# Side-chain changes at the interface of a minibinder and a Flavobacterium lipoprotein

The target was a lipoprotein from Flavobacterium, or possibly one domain of it. Its binding site combined a loop rich in hydrophobic residues with a helical surface bearing both nonpolar and charged side chains.

Target sequence: MKKTISIIATILILHSCSNDQEKIITGTLNPNFVSIINFQTASDIEIYKFIERIDSSAVKLNDTELKASSKFYHNLLKHKLIRFPSFNLKLKDNSEILIFIDKNHYRKIEKYDYSGSDTEYKVNIKLRYKEIEKDILLCDSILEMDIKKLK

Starting minibinder, 92 residues: NNKKIRRELKKALQKVLDRLEKSGIDDPPIDIDEVRKAIKRLKAKAENPDVDIDEEKAKKFIKRLRSLLDDPDIDLIIIILQLLAVMKALNR

Predicted structure:
């Protein structure tokens, strides 16, 4: 048996004991109202200028929410998530979270993620995710989807 | 749920729309035409008594939008970011 195999197994065991990296959550899809910002079709220059305008305004106004928005978009750039689809889940305590997801996994959610969908469907999603940064959650896999058509 | 808040929200949204009517240029990644459409949809939702509106969230956003709209030097992007927050809060 190679020592390298033992080291890898030990690392995997330690990662399995860390629940902070792998979390499971269940929530109800809170559909997008409208898409005003389209990062998927914008050029890199257009995206950088968009973020620079937020940066400049955050500094000029010394505004806490603008500073948080600036940090959020910079972190999306850092982790190459700026062009990823995202969706909102409403949790049992009525809080909402934003989940980033690759395009392939998003295909399962996509047809329900439109304005007014919650008058036609209740979509419960159980998923596994990782916290990439504070407030940046990346879906690893969709474990369950329960779709109930509303009258 | 309450007519005063709905009226004040409609007035604030109309002021955003008036500011945008002076802009005829797309501002990628922001789609100005979609912003105009979103404002019109929000106004329609505010007029619809069957749509529930969280009064305390609406008051906060109205106050903040008015403060931003009173600044003639404010970058339009900041108003649009606040509009996104309003849309998310009123998406029920």
């Amino acid at each position: 048996m190679k020592k390298t195999i033992s080291i890898i197994a030990t690392i995997l065991i330690l990662h399995s004991c860390s629940n902070d990296q792998e979390k499971i959550i269940t929530g109800t899809l809170n559909p997008n109202f409208v898409s005003i910002i389209n990062f998927q079709t914008a050029s890199d220059i257009e995206i950088y200028k968009f973020i620079e305008r937020i940066d400049s305004s955050a500094v000029k106004l010394n505004d806490t929410e603008l500073k948080a928005s600036s940090k959020f978009y910079h972190n999306l750039l850092k982790h190459k998530l700026i062009r990823f689809p995202s969706f909102n889940l409403k949790l049992k305590d009525n809080s909402e979270i934003l989940i980033f997801i690759d395009k392939n996994h998003y295909r399962k959610i996509e047809k329900y993620d439109y304005s007014g969908s919650d008058t036609e469907y209740k979509v419960n999603i159980k998923l596994r995710y990782k916290e990439i940064e504070k407030d940046i959650l990346l879906c690893d896999s969709i474990l369950e989807m329960d779709i109930k058509k509303l009258k | 749920n309450n007519k005063k808040i709905r009226r004040e929200l409609k007035k604030a949204l109309q002021k955003v729309l008036d500011r945008l009517e002076k802009s005829g240029i797309d501002d990628p990644p922001i789609d100005i035409d979609e912003v105009r459409k979103a404002i019109k949809r929000l106004k329609a939702k505010a007029e619809n008594p069957d749509v529930d509106i969280d009064e305390e969230k609406a008051k906060k956003f109205i106050k903040r939008l008015r403060s931003l709209l009173d600044d003639p030097d404010i970058d339009l992007i900041i108003i649009i970011l606040q509009l996104l927050a309003v849309m998310k809060a009123l998406n029920r």

All structures and binding effects described here were computed, and none was measured. In the starting model, binder helix 2 lay against target F33, V34 and I36, the preceding loop met target I37 to F39, and helix 4 reached target F50, I54 and L66. Each mutant was built on, and compared with, the best design up to that point, called the parent sequence. Swaps always refer to the binder.

(1) E34L/K88A replaced a helix 2 glutamate resting on target I36 and a helix 4 lysine that grazed target E96. Against the target, the pair made for an essentially unchanged binder in the prediction, and the parent sequence was retained. L34 still lay on target I36, while A88 had no stable partner. Neither original charge appeared essential.

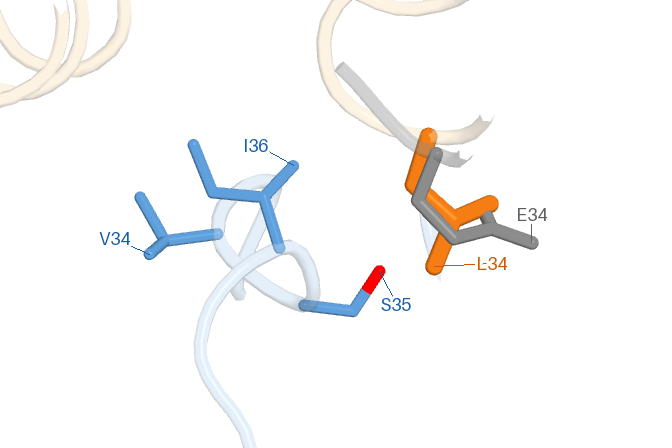
E34L beside target V34, S35 and I36, with the old side chain in gray, the new one in orange and target residues in blue. Dashes in these pictures mark polar contacts in a single prediction; the text goes by what most predictions agree on, which may be fewer bonds.

(2) E34D/R41Q altered two helix 2 residues that lay against target I36 and F33, respectively. Per the model, binding moved upward, and this mutant became the parent sequence. Q41 kept the contact with target F33, whereas D34 only skimmed the loop. Binder P28, I80 and L83 gained packing on target A42, I37 and I36, although other contacts, including the salt bridge from binder D27 to target R53, were lost. Shorter side chains may have let the binder settle differently against the loop.

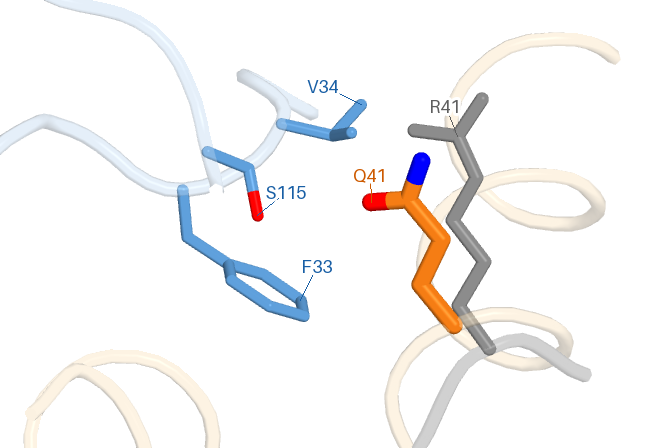
R41Q with target F33, V34 and S115.

(3) D27G/A85K/R92Q changed a loop aspartate and a helix 4 alanine, both without stable partners, and the terminal arginine, which brushed target N30 and D118. Carrying these swaps, the binder was improved in predicted binding, and all three were carried forward. K85 formed a salt bridge with target E65, G27 remained free, and Q92 lightly touched target K90. The new charge pair was the most evident explanation, although it was not tested alone.

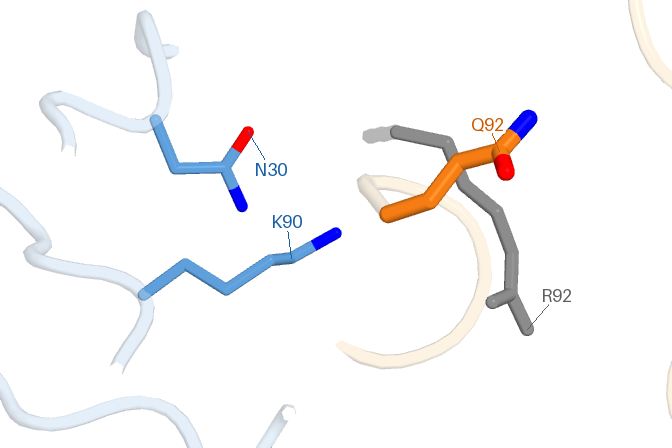
R92Q with target N30 and K90.

(4) P29Y/Q41S/Q82R/N91Y replaced a loop proline seated on target I37, F39 and F50. Binder Q41 had touched target F33 and S115, binder Q82 had no regular partner, and binder N91 had hydrogen-bonded to target N30 and P31. Incorporating the set was predicted to reduce affinity greatly, and it was discarded. Y29 kept the backbone hydrogen bond to target N38 but left target I37, S41 lost its packing, and Y91 disengaged. These losses apparently outweighed new salt bridges from R82 to target D63 and E65.

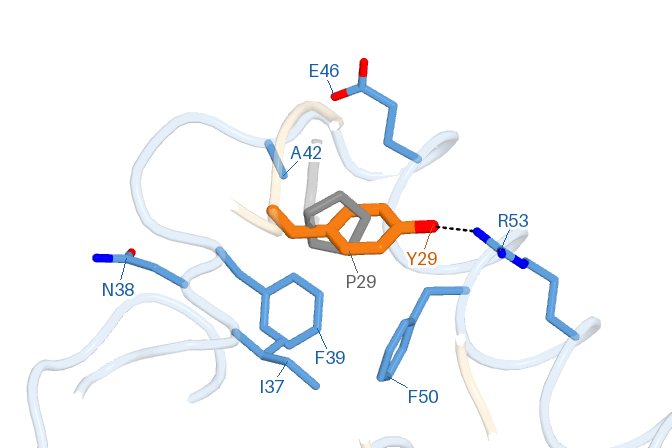
P29Y among target I37, N38, F39, E46, F50 and R53.

(5) R64V/I74L/L83G/K85L removed the binder's salt-bridge partners for target D63 and E65, along with I74, which grazed target L61, and L83, which rested on target I36. The combination made for a far worse predicted binder and was dropped. The binder shifted on the target, and none of the new residues made more than a glancing contact. Losing the charge pairs while placing a flexible glycine in helix 4 plausibly loosened the original arrangement.

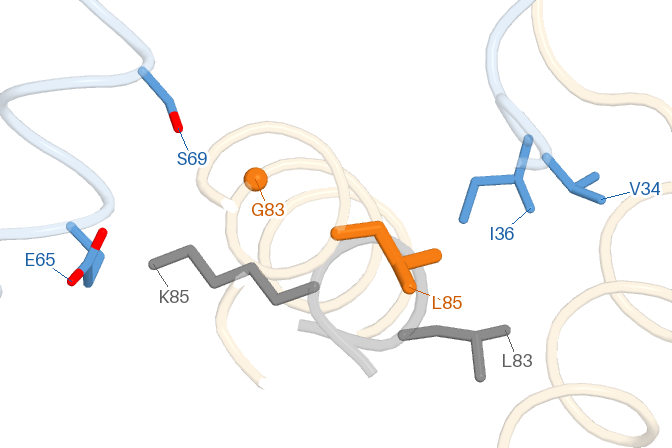
K85L and L83G with target V34, I36, E65 and S69.

(6) A38W/R64F substituted aromatics for a helix 2 alanine just reaching target V34 and I36 and the helix 3 arginine paired with target D63. Modelled binding moved sharply downward, so the parent sequence stood. W38 contacted target F33 and I36 and hydrogen-bonded to the backbone of target V34, but F64 found no partner, and binder L42 and M87 lost contacts with the same loop. The indole may have crowded out its neighbors, compounding the loss of the salt bridge.

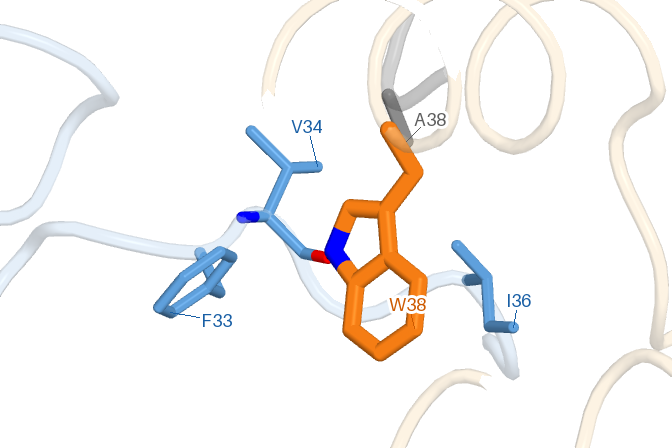
A38W with target F33, V34 and I36.

(7) D73N/I78R changed a loop aspartate at the edge of target K60 and a helix 4 isoleucine lying on target S57 and L66. With these swaps, the binder was severely impaired in predicted binding, and neither was kept. N73 made no lasting contact. R78 lay along target L61 and L66 and paired with target D63, which lost its bridge to binder R64. The mutant thus exchanged one salt bridge for another, probably at the cost of putting a long, charged group in a largely nonpolar space.

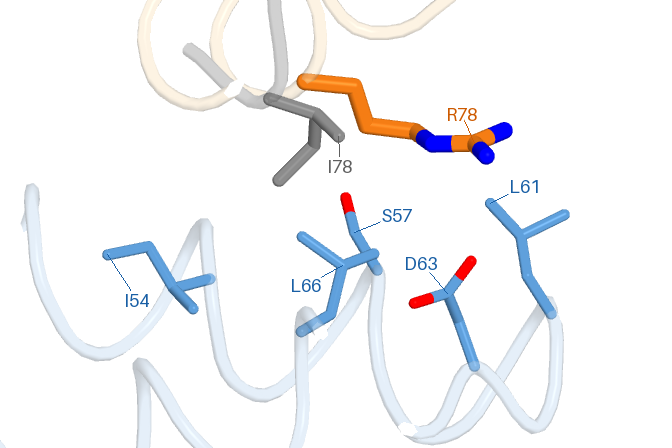
I78R among target I54, S57, L61, D63 and L66.

(8) D26S/D31T/I77V/I78V replaced two loop aspartates with little or no target contact and shortened two helix 4 isoleucines, one on target F50 and R53, the other on target S57 and L66. Incorporating them boosted computed affinity, giving a new parent sequence. V77 additionally reached target I54, V78 retained target L66, and S26 and T31 had no steady partners. Binder I30 gained packing on target F50, as did binder A38 on target V34 and I36. The valines may have allowed a closer fit, though the reduced negative charge could also have contributed.

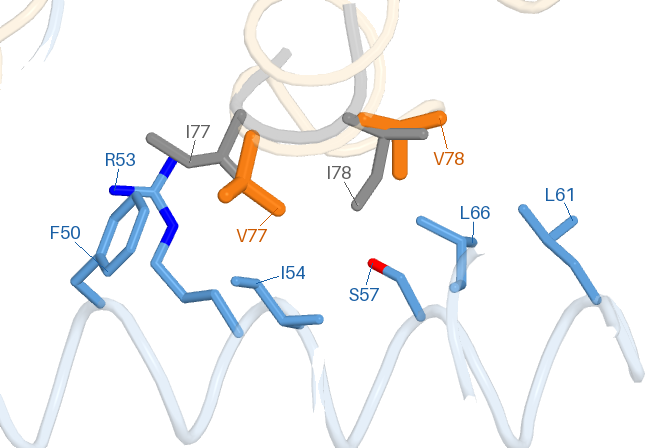
I77V and I78V with target F50, R53, I54, S57, L61 and L66.

(9) P28L/I30V altered the binder loop, where the proline met target T41, A42 and E46 and the isoleucine met target I37 and F50. Against the target, the swaps made for about the same predicted binding and were not adopted. L28 moved over to target F50 and R53, while V30 kept only target I37. The leucine may have compensated by covering the aromatic ring that position 30 had left.

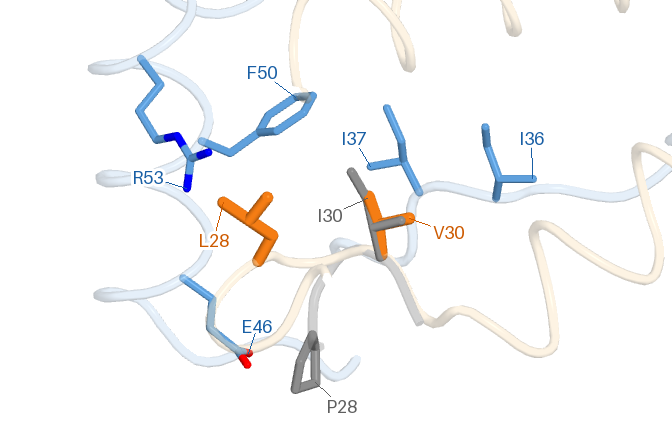
P28L and I30V near target I37, E46, F50 and R53, with the old binder overlaid on the new pose.

(10) T31K/K37E/M87Q changed an unengaged loop threonine, a helix 2 lysine brushing target V34, and a helix 4 methionine spanning target F33, V34 and I36. Per the model, binding moved neither clearly up nor down, and the parent sequence remained. K31 grazed target T41, and E37 leaned on target V34. Q87 kept target F33 and I36 and hydrogen-bonded to the backbone of target V34, which perhaps offset the loss of some nonpolar packing.

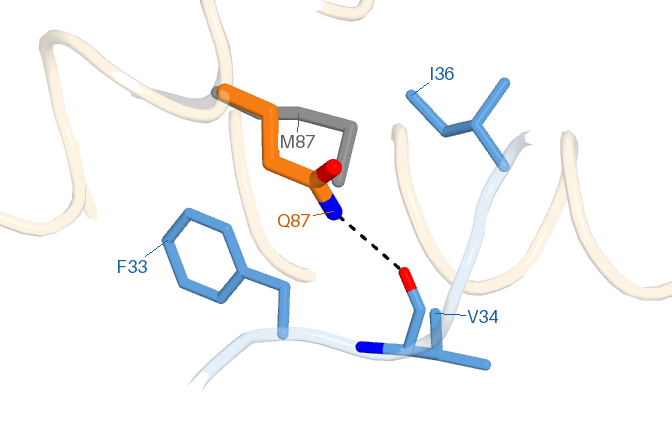
M87Q with target F33, V34 and I36.

(11) A38W/V77L/N91H enlarged the alanine on target V34 and I36, the valine on target F50, R53 and I54, and the asparagine engaging target N30, P31 and F33. Carrying them, the binder was greatly impaired in modelled binding and was set aside. W38 again contacted the target loop extensively, but L77 no longer reached target I54, and H91 had no stable partner. Lost hydrogen bonds near the C terminus and excess bulk at the other two positions were both plausible causes.

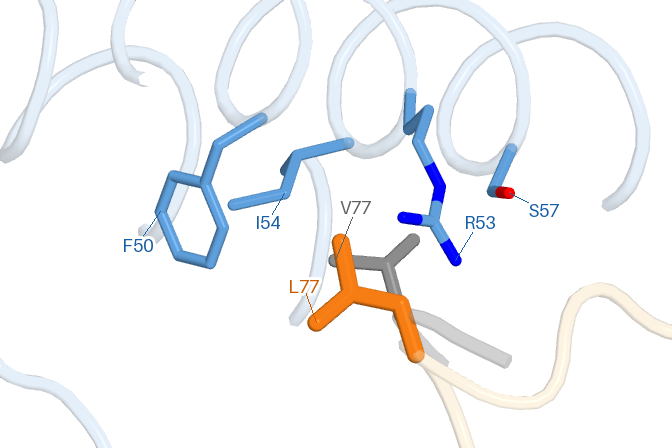
V77L with target F50, R53, I54 and S57.

(12) K37E/M87Q revisited the lysine near target V34 and the methionine on target F33, V34 and I36, leaving binder T31 intact. Incorporating the pair did not appreciably alter predicted affinity, and it was not carried forward. E37 and Q87 made the same contacts as in mutant 10. The comparison suggested that T31K had mattered little, and that glutamine could stand in for the similarly long methionine, at least alongside E37.

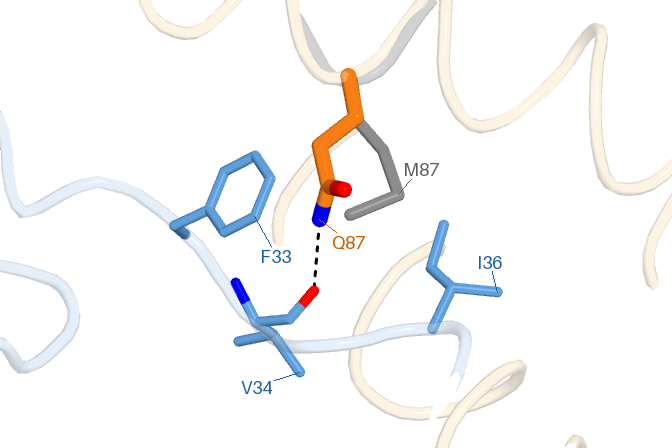
M87Q beside target F33, V34 and I36.

(13) A38L/I74A/M87I changed the alanine and methionine that shared target V34 and I36, together with the loop isoleucine on target L61. In the model, this made for a worse binder, which was discarded. L38 extended to target F33, but A74 lost target L61, and I87 held only target F33. Binder I80 and L83 also came away from target I37 and I36, suggesting that added bulk on helix 2 was a poor exchange for packing along helix 4.

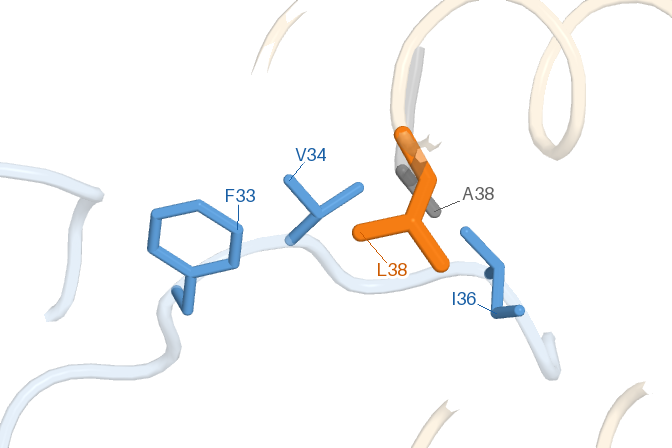
A38L with target F33, V34 and I36.

(14) G27I/D34S/A38L/L42M replaced a free loop glycine and three helix 2 residues: the aspartate skimming target S35 and I36, the alanine on target V34 and I36, and the leucine on target F33. Computed binding moved downward relative to the parent sequence, which was kept. I27 reached target R53, S34 met target I36, M42 retained target F33, and L38 exchanged target V34 for F33. Binder P29 lost its backbone hydrogen bond to target N38, so the larger residues may have disturbed the alignment of the two loops.

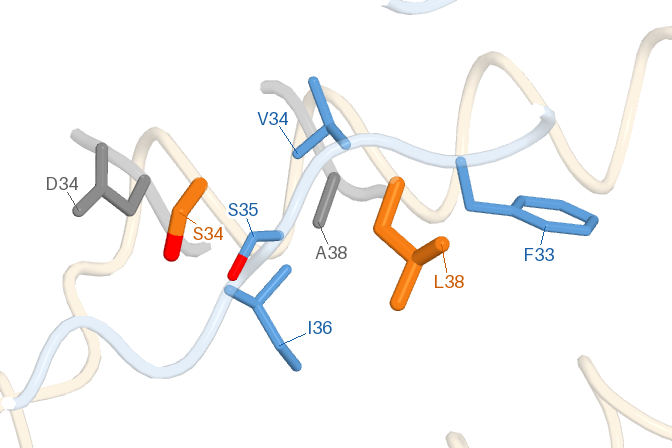
A38L and D34S with target F33, V34, S35 and I36.

(15) L83F/M87Q altered successive turns of helix 4, where both residues touched target I36 and the methionine also covered target F33 and V34. Bearing this pair, the binder was impaired in predicted binding, and the parent sequence stood. F83 stayed on target I36, but Q87 touched only target F33 and lacked its earlier hydrogen bond. Since M87Q had been tolerated alongside K37E, the bulky phenylalanine was the likelier cause.

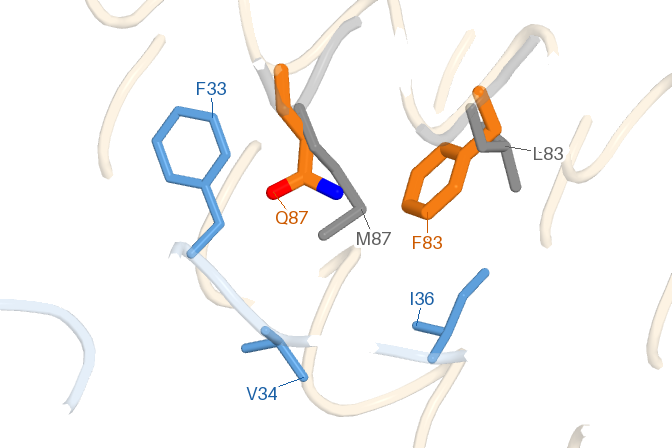
M87Q and L83F with target F33, V34 and I36.

(16) P28A/D34K/L42P replaced the proline on target T41, A42 and E46, the aspartate near target S35 and I36, and the leucine on target F33. Incorporating these swaps reduced expected affinity steeply, and none was retained. The binder changed position, A28 and P42 lost steady contact, and K34 only brushed the target loop. Proline cannot donate a backbone hydrogen bond and may have distorted helix 2, consistent with the loss of packing by binder A38.

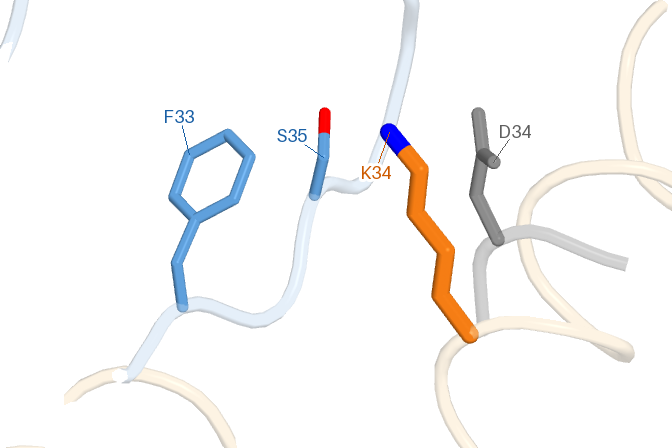
D34K near target F33 and S35, with the old binder overlaid on the new pose.

(17) P29V/L83E changed the loop proline on target I37, F39 and F50 and the helix 4 leucine on target I36. Against the target, the pair made for a worse predicted binder and was not kept. V29 preserved the backbone hydrogen bond to target N38, but both it and binder I80 lost target I37. E83 remained against target I36. Thinner packing and a carboxylate beside a nonpolar side chain could each have contributed.

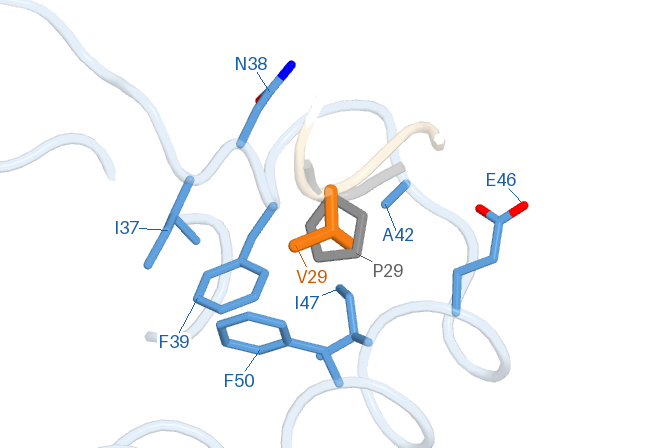
P29V among target I37, N38, F39, E46 and F50.

The best design overall was mutant 8, which also carried the swaps of mutants 2 and 3, giving D26S/D27G/D31T/E34D/R41Q/I77V/I78V/A85K/R92Q. It was predicted to bind far better than the starting design, with a confidently modelled interface.

Final sequence: NNKKIRRELKKALQKVLDRLEKSGISGPPITIDDVRKAIKQLKAKAENPDVDIDEEKAKKFIKRLRSLLDDPDIDLVVIILQLLKVMKALNQ

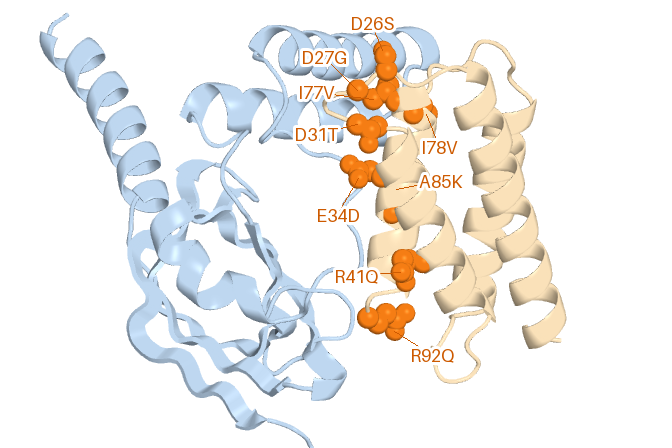
The final complex, with the target in pale blue, the binder in pale orange and side chains that differ from the start as orange spheres.

Taken together, the predictions favored a compact hydrophobic face with charge pairs at its margin, although the grouping of swaps left each positional preference an inference. In the binder loop, P28, P29 and I30 covered target I37, F39, A42 and F50, with proline preferred at 29, where the backbone bonded to target N38. The target stretch from F33 to I37 was best served by a small alanine at binder position 38, aliphatic residues at 42, 80, 83 and 84, and a long, flexible methionine or glutamine at 87. The target helices suited modest aliphatic side chains, as in binder I74, V77, V78 and L81. Around this core, binder R64, D75 and K85 paired with target D63, R53 and E65, respectively, and binder N91 hydrogen-bonded to the target loop.

The predictions disfavored mutants with bulk at binder position 38, proline at 42, arginine at 78, or glycine, phenylalanine or glutamate at 83, as well as those that gave up R64, I74 or N91. New contacts made by a larger side chain generally did not repay the packing lost around it.